Our target is a bacterial cupin type-2 domain-containing protein: MSESQLDVVKGRNFSGAQVGALADLHRYQFFHPLGKGRGFPGKLFLKEALGMNGMEVSLNKLPAGQGVPFYHQHKLHEELYIFLQGRGQFQVDDQVIDVHEGTVIRVAPDGVRTWRNHSQEDLYYIVIQAMAGSMEATAIDDGMVCPEKVSWPA

We start from this 73-residue minibinder: MKRKKLTADELIDLMFDIVDNRKDIDEITIRSKKGKELTIDRSNDFNDFALIGVLAFIEQNAGDEINEIEIKK

Computed backbone of the complex, before any changes:
Amino acid sequence: MSESQLDVVKGRNFSGAQVGALADLHRYQFFHPLGKGRGFPGKLFLKEALGMNGMEVSLNKLPAGQGVPFYHQHKLHEELYIFLQGRGQFQVDDQVIDVHEGTVIRVAPDGVRTWRNHSQEDLYYIVIQAMAGSMEATAIDDGMVCPEKVSWPA
Amino acid sequence: MKRKKLTADELIDLMFDIVDNRKDIDEITIRSKKGKELTIDRSNDFNDFALIGVLAFIEQNAGDEINEIEIKK
């Protein structure tokens, strides 16, 4: 069962869903396999719901005054943190970085990281993880123009 | 206070109780047989992320057993 409450529209080459407003992110819950059915609200993973195999993406809410109380790193994946709303602090190795709307942070697999929301408002962010090294070619080199004339419905 | 030779199931139940109550506990340390350790104290929150951290610790050490948990008030 997908912990996702998403209504996914699928075609041969795409999948999509409406996730709703950031303010309503709390209605999504993450269920850890060992968590005995306890839901952890405000965390929505997209990989399984959309059938992705090149990256994992999560939408996250860290409530006011809360923090991640452990450090972690990855074996293989780099991560990109995109902060959308609110403020907080991000710690990686021995650096502490203030974060807010528009802050982006890339963390290599070995980067030891944690973060907190030391403010009185909720902190919203996206985390993207993918295999380090997978983007060896430039984006321009991978894209291909198709011959069909663009057409939109009236 | 120390408890020894907890199963993963017992540790998870204990951690739910500790996090939900948030009373007299200032610090917890969880140790595996192979010497891996996780410490969480009140300055780092006892919240849902603490639970996620413990679950990740158990999963990361699935081939190892929890040797003890130390609780400080």

The site is mostly loops. On one stretch, the target offers hydrophobic L34 and F40 alongside positively charged K36 and R38; on another, it offers G67, V68 and P69. The binder meets them mainly with two helices. Everything we will see is computed rather than measured, both the structures and the outcomes judged from them. Each trial alters the best design so far, which we will call the template.

## Trial 1: D9Y

We begin in the binder's first helix, where D9 makes a salt bridge and a backbone hydrogen bond with the target's K36. When D9Y is introduced, predicted binding is essentially unchanged. The tyrosine rests against K36, and the binder's D13 still pairs with that lysine, which may cushion the loss. We keep D9.

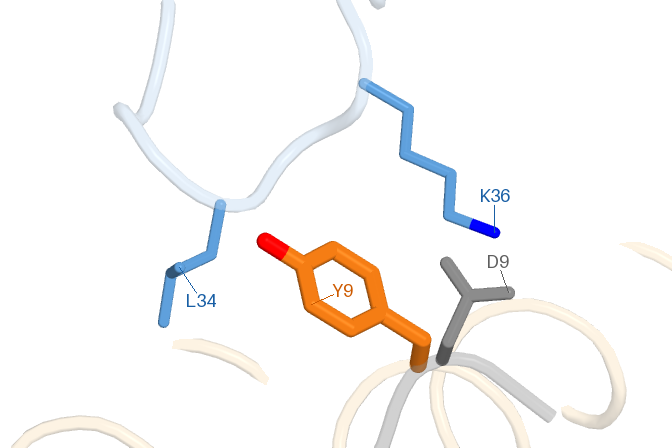
Here is D9Y beside the target's L34 and K36, with the old side chain gray, the new one orange and target residues blue. Dashes in these pictures mark polar contacts in a single prediction; the text follows the consensus of the predictions, so the two can differ.

## Trial 2: F49N

In the second helix, F49 lies against the target's L62, V68 and P69. F49N is likely an improvement, and it enters the template. The asparagine hydrogen-bonds to the target's Q66 and the backbone of G67 while staying against P69. Polar contacts may suit this loop, at least in the present template.

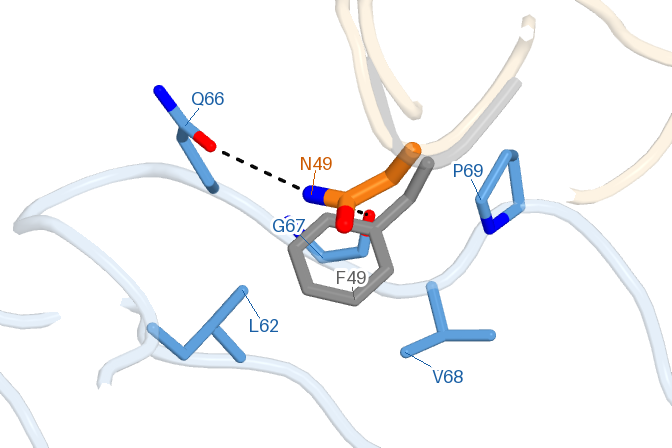
F49N is shown with the target's L62 and Q66 through P69.

## Trial 3: L51A and E59V

Now two changes in that helix: L51 leans on the target's R38 and F40, and E59 hydrogen-bonds to its H32. The double variant is predicted to perform on par with the template, which stays. A51 keeps only F40, and V59 hardly reaches the target, so neither original side chain seems essential.

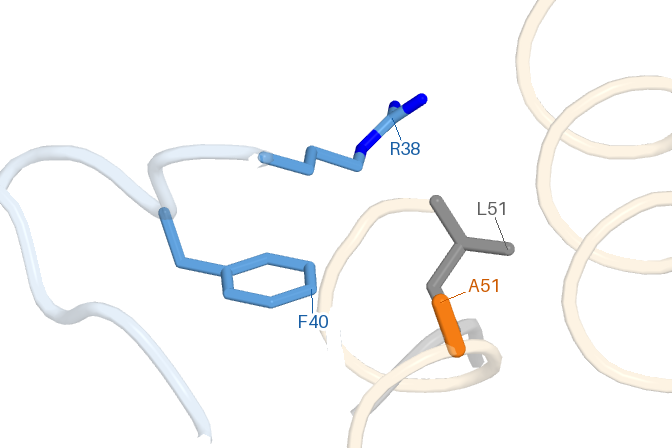
We see L51A beside the target's R38 and F40.

## Trial 4: D48Q

Also in the second helix, D48 forms a salt bridge with the target's R38 and touches F40. With D48Q, modelled binding hardly moves, so we keep D48. Glutamine holds on to F40 and trades the salt bridge for a hydrogen bond to the target's P41 backbone, plausibly an even exchange.

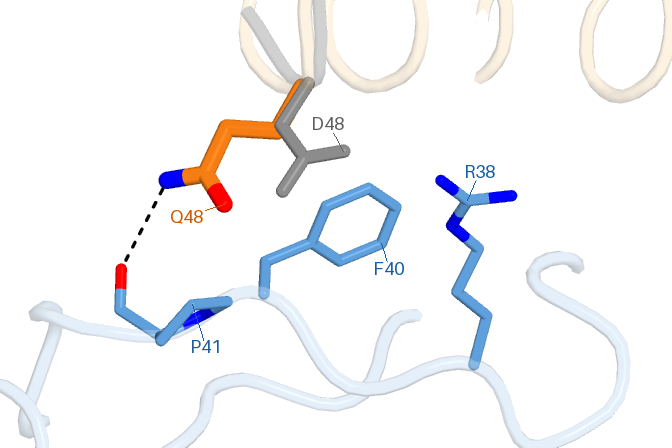
D48Q appears with the target's R38, F40 and P41.

## Trial 5: G53L

G53, in the second helix, only grazes the target's F70. G53L is likely a large setback, and we discard it. Leucine does reach F70, but the binder's N49 loses its hydrogen bond to Q66 and its packing against G67. Perhaps the bulk pushes the helix off that target loop.

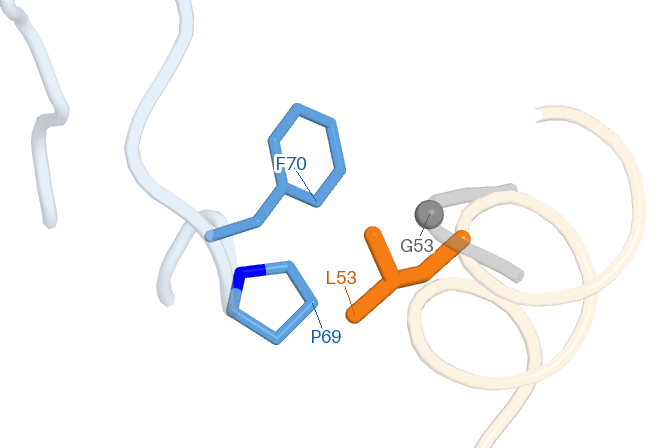
Here is G53L near the target's P69 and F70.

## Trial 6: D20L

Back in the first helix, D20 pairs with the target's R38. The D20L variant is predicted to perform worse than the template, so D20 stays. Leucine scarcely contacts the arginine and cannot balance its charge, which probably explains the decline, although the binder's N49 also loses its bond to Q66.

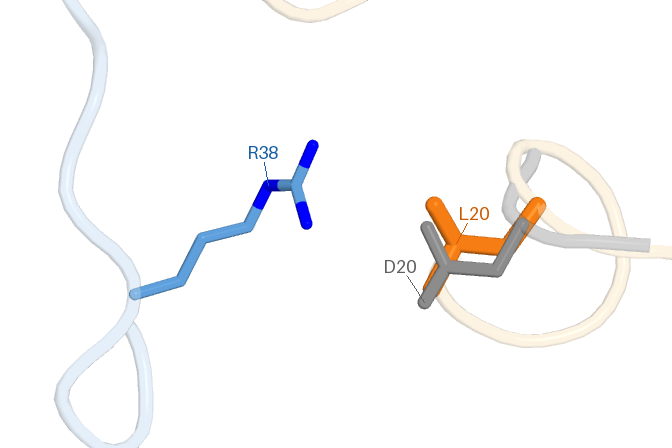
D20L is drawn beside the target's R38.

## Trial 7: I12Y

In the same helix, I12 nestles against the target's L34 and K36. When we introduce I12Y, predicted binding weakens, and we keep isoleucine. Tyrosine gains a hydrogen bond to the target's G35 backbone, but L34 loses contact with both this position and the binder's I58. That hydrophobic packing seems worth more than the new bond.

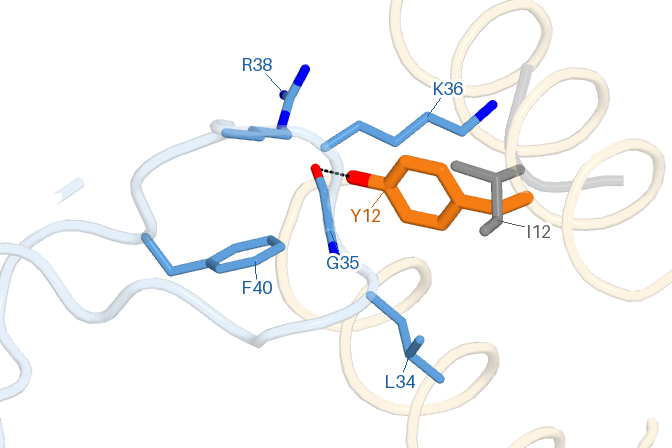
I12Y appears with the target's L34, G35 and K36.

## Trial 8: D45H

D45 sits in a binder loop and just brushes the target's G65. D45H is likely a wash, leaving the template as it is. Histidine hydrogen-bonds to the G65 backbone, but a bond at the rim may gain little over one to water.

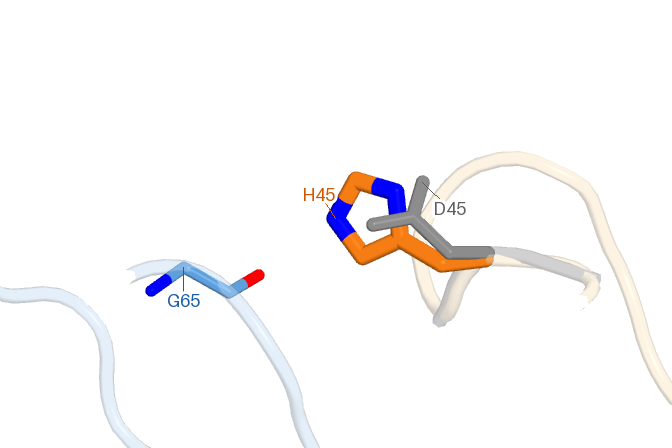
We see D45H next to the target's G65.

## Trial 9: I52L

I52, in the second helix, presses on the target's F40. The I52L variant is expected to match the template, and we retain I52. Leucine reaches the target's F30 and K43 as well as F40, so touching more residues need not make a better design.

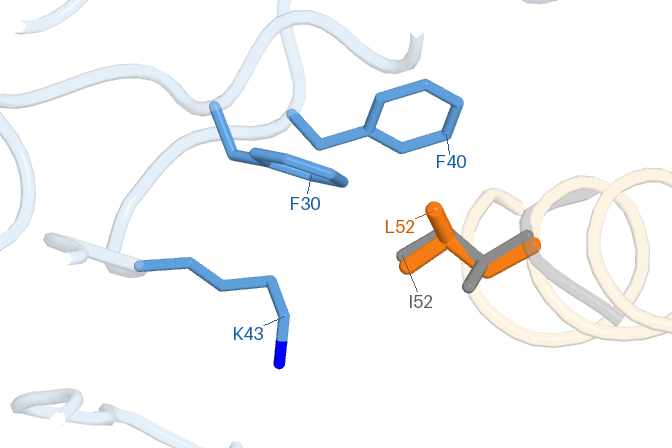
I52L is shown among the target's F30, F40 and K43.

## Trial 10: D45Y and D48K

Here we replace two aspartates: D45, at the fringe of the target's G65, and D48, paired with its R38. Together, the changes weaken predicted binding, and neither is kept. Y45 lies along the target's G65 to G67 and hydrogen-bonds to R116, while K48 loses the salt bridge. Glutamine lost it harmlessly, so repulsion between lysine and R38 is a suspect, though we cannot separate the changes.

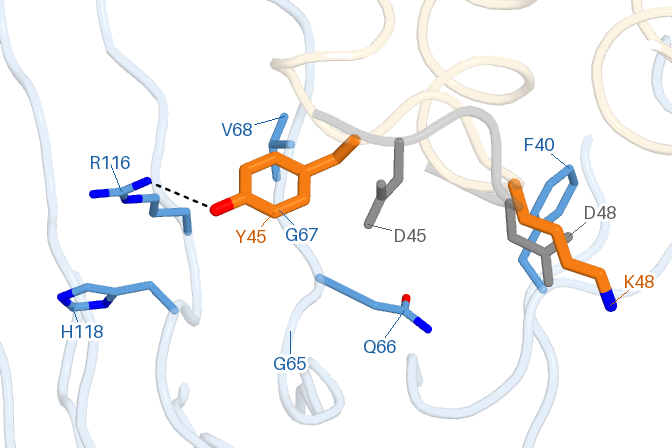
D45Y and D48K appear with target residues including F40, G65 to G67, and R116.

## Trial 11: L38R and D45R

The binder's L38, in its third strand, skims the target's F70, much as D45 skims G65. Making both arginine is likely a setback, so the template stands. Neither arginine finds a lasting partner, and the binder's I40 comes off the target's P69, suggesting a disturbed strand.

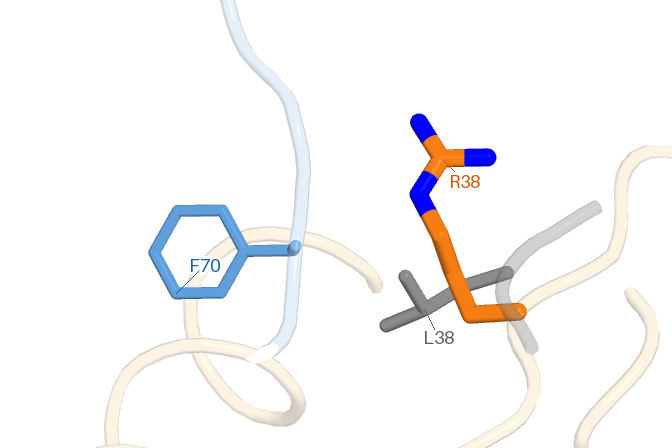
Here is L38R with the target's F70.

## Trial 12: D45G and A56M

D45 is again barely at the target's G65, and A56, in the second helix, is barely at its H32. This variant is predicted to outperform the template, and both changes go forward. Methionine settles against the target's F70 and H72, glycine hardly touches anything, and the binder's N49 shifts toward V68. The new packing is an attractive explanation, but a more flexible loop could also contribute.

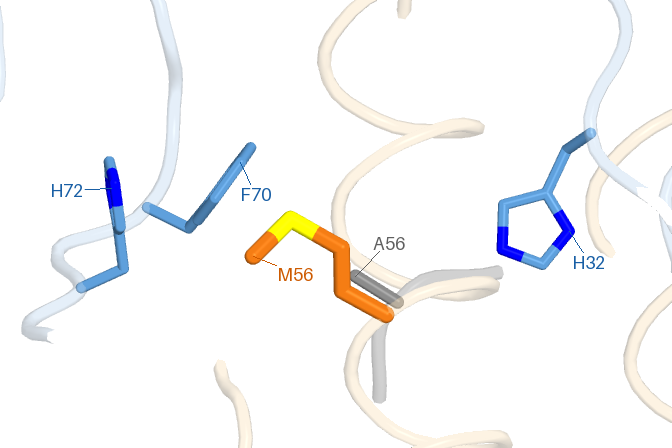
A56M is drawn with the target's H32, F70 and H72.

## Trial 13: N47K and I52Y

The binder's loop residue N47 hydrogen-bonds to the target's G67 backbone, and I52 now contacts F40 and K43. With both changes, predicted binding falls sharply, and we drop them. K47 rests on the target's Q66 without that bond, while Y52 meets F30, H32 and F40. The lost bond, crowding by the ring, or both could be responsible.

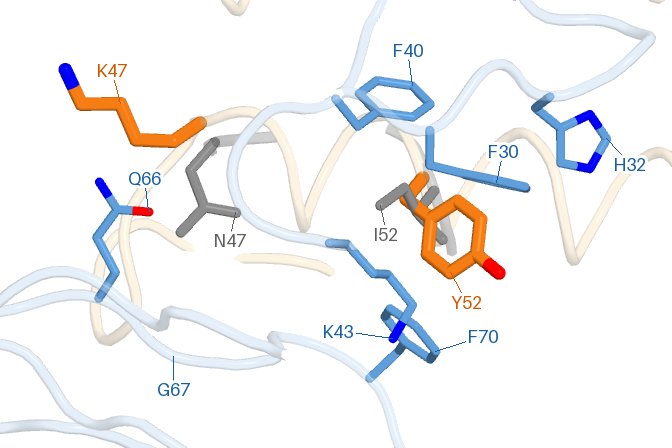
We see N47K and I52Y with target residues including F30, H32, F40, Q66 and G67.

## Trial 14: N49F

N49 now lies against the target's V68, and this change restores the original phenylalanine. It is likely a wash, so N49 remains. The ring touches both L62 and V68 on the target. Asparagine's earlier advantage apparently depended on context: its bond to Q66 is already absent from this template.

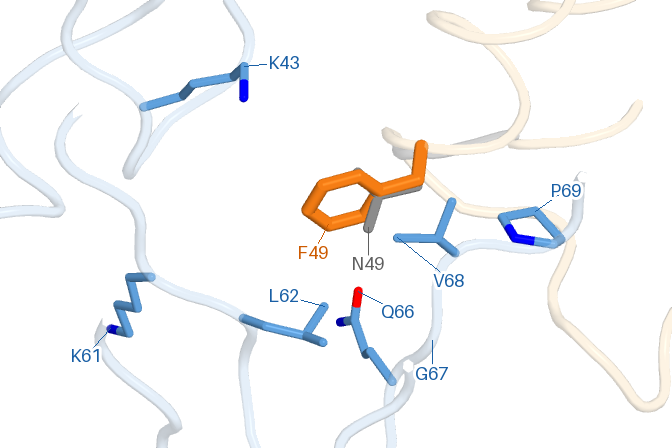
N49F appears near the target's L62 and V68.

## Trial 15: D9P

We return to D9 and its salt bridge with the target's K36. The D9P variant is modelled as level with the template, which we keep. Proline gives up the charge pair, but a backbone hydrogen bond links it to K36. Again, this acid looks dispensable.

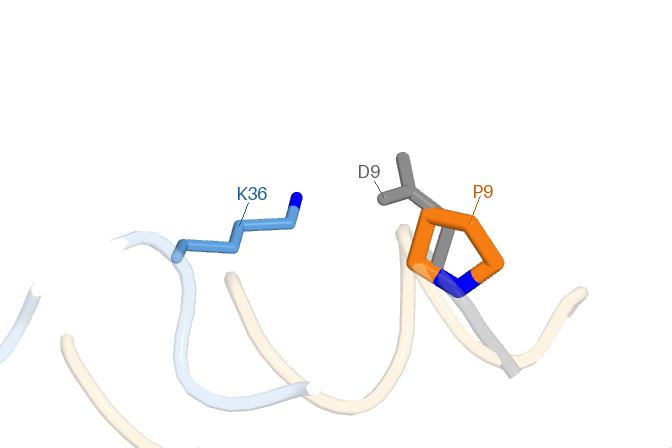
D9P is shown beside the target's K36.

## Trial 16: L38M and N44I

L38 lightly touches the target's F70, while N44, in the binder's loop, rests on P69. When both are changed, predicted binding weakens, so we keep neither. M38 now packs against F70, and I44 against G67 and P69. These added contacts do not explain the decline.

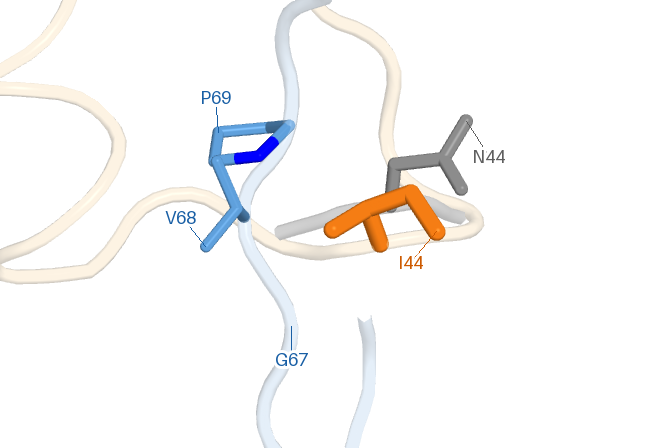
Here is N44I with the target's G67, V68 and P69.

## Trial 17: A50L and M56V

In the second helix, A50 grazes the target's P69, and M56 covers F70 and H72. This pair is likely a major setback, and we discard it. Valine loses both of methionine's contacts, and leucine finds no stable partner. That fits a role for methionine's reach, although bulk at position 50 could also be at fault.

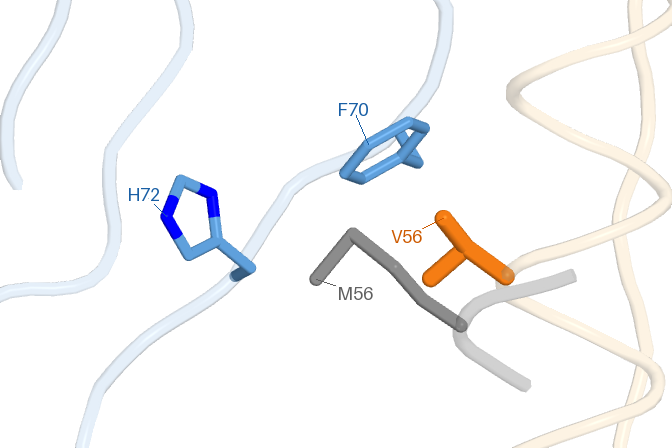
M56V is drawn with the target's F70 and H72.

## The design and its target

Our best design comes from trial 12, carries D45G, F49N and A56M, and is predicted to bind far better than the start: MKRKKLTADELIDLMFDIVDNRKDIDEITIRSKKGKELTIDRSNGFNDNALIGVLMFIEQNAGDEINEIEIKK

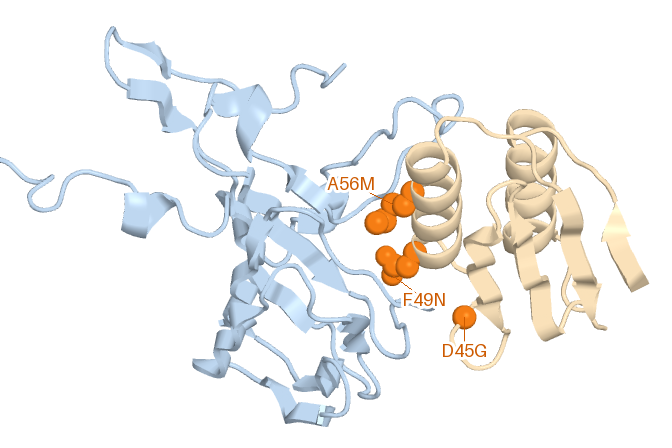
The whole complex shows the target in pale blue and the binder in pale orange, with changed side chains as orange spheres.

So what do the predictions favor? They favor hydrophobic side chains at binder positions 12, 16, 52 and 55, covering the target's L34 to F40 stretch, with an acid at 20 facing R38. D13 pairs with the target's K36 but is untested, as are F16 and L55, while the acids at 9 and 48 look replaceable. Across the site, they favor methionine at 56, reaching the target's F70 and H72, together with glycine at 45, and probably asparagine at 47 for the G67 backbone. In that setting, position 49 accepts asparagine or phenylalanine.

They disfavor tyrosine at 12, leucine at 20 and especially leucine at 53. Less certainly, because these changes come in pairs, they warn against positive charge at 38, 45, 47 or 48, larger side chains at 50 or 52, a shorter one at 56, and L38M with N44I.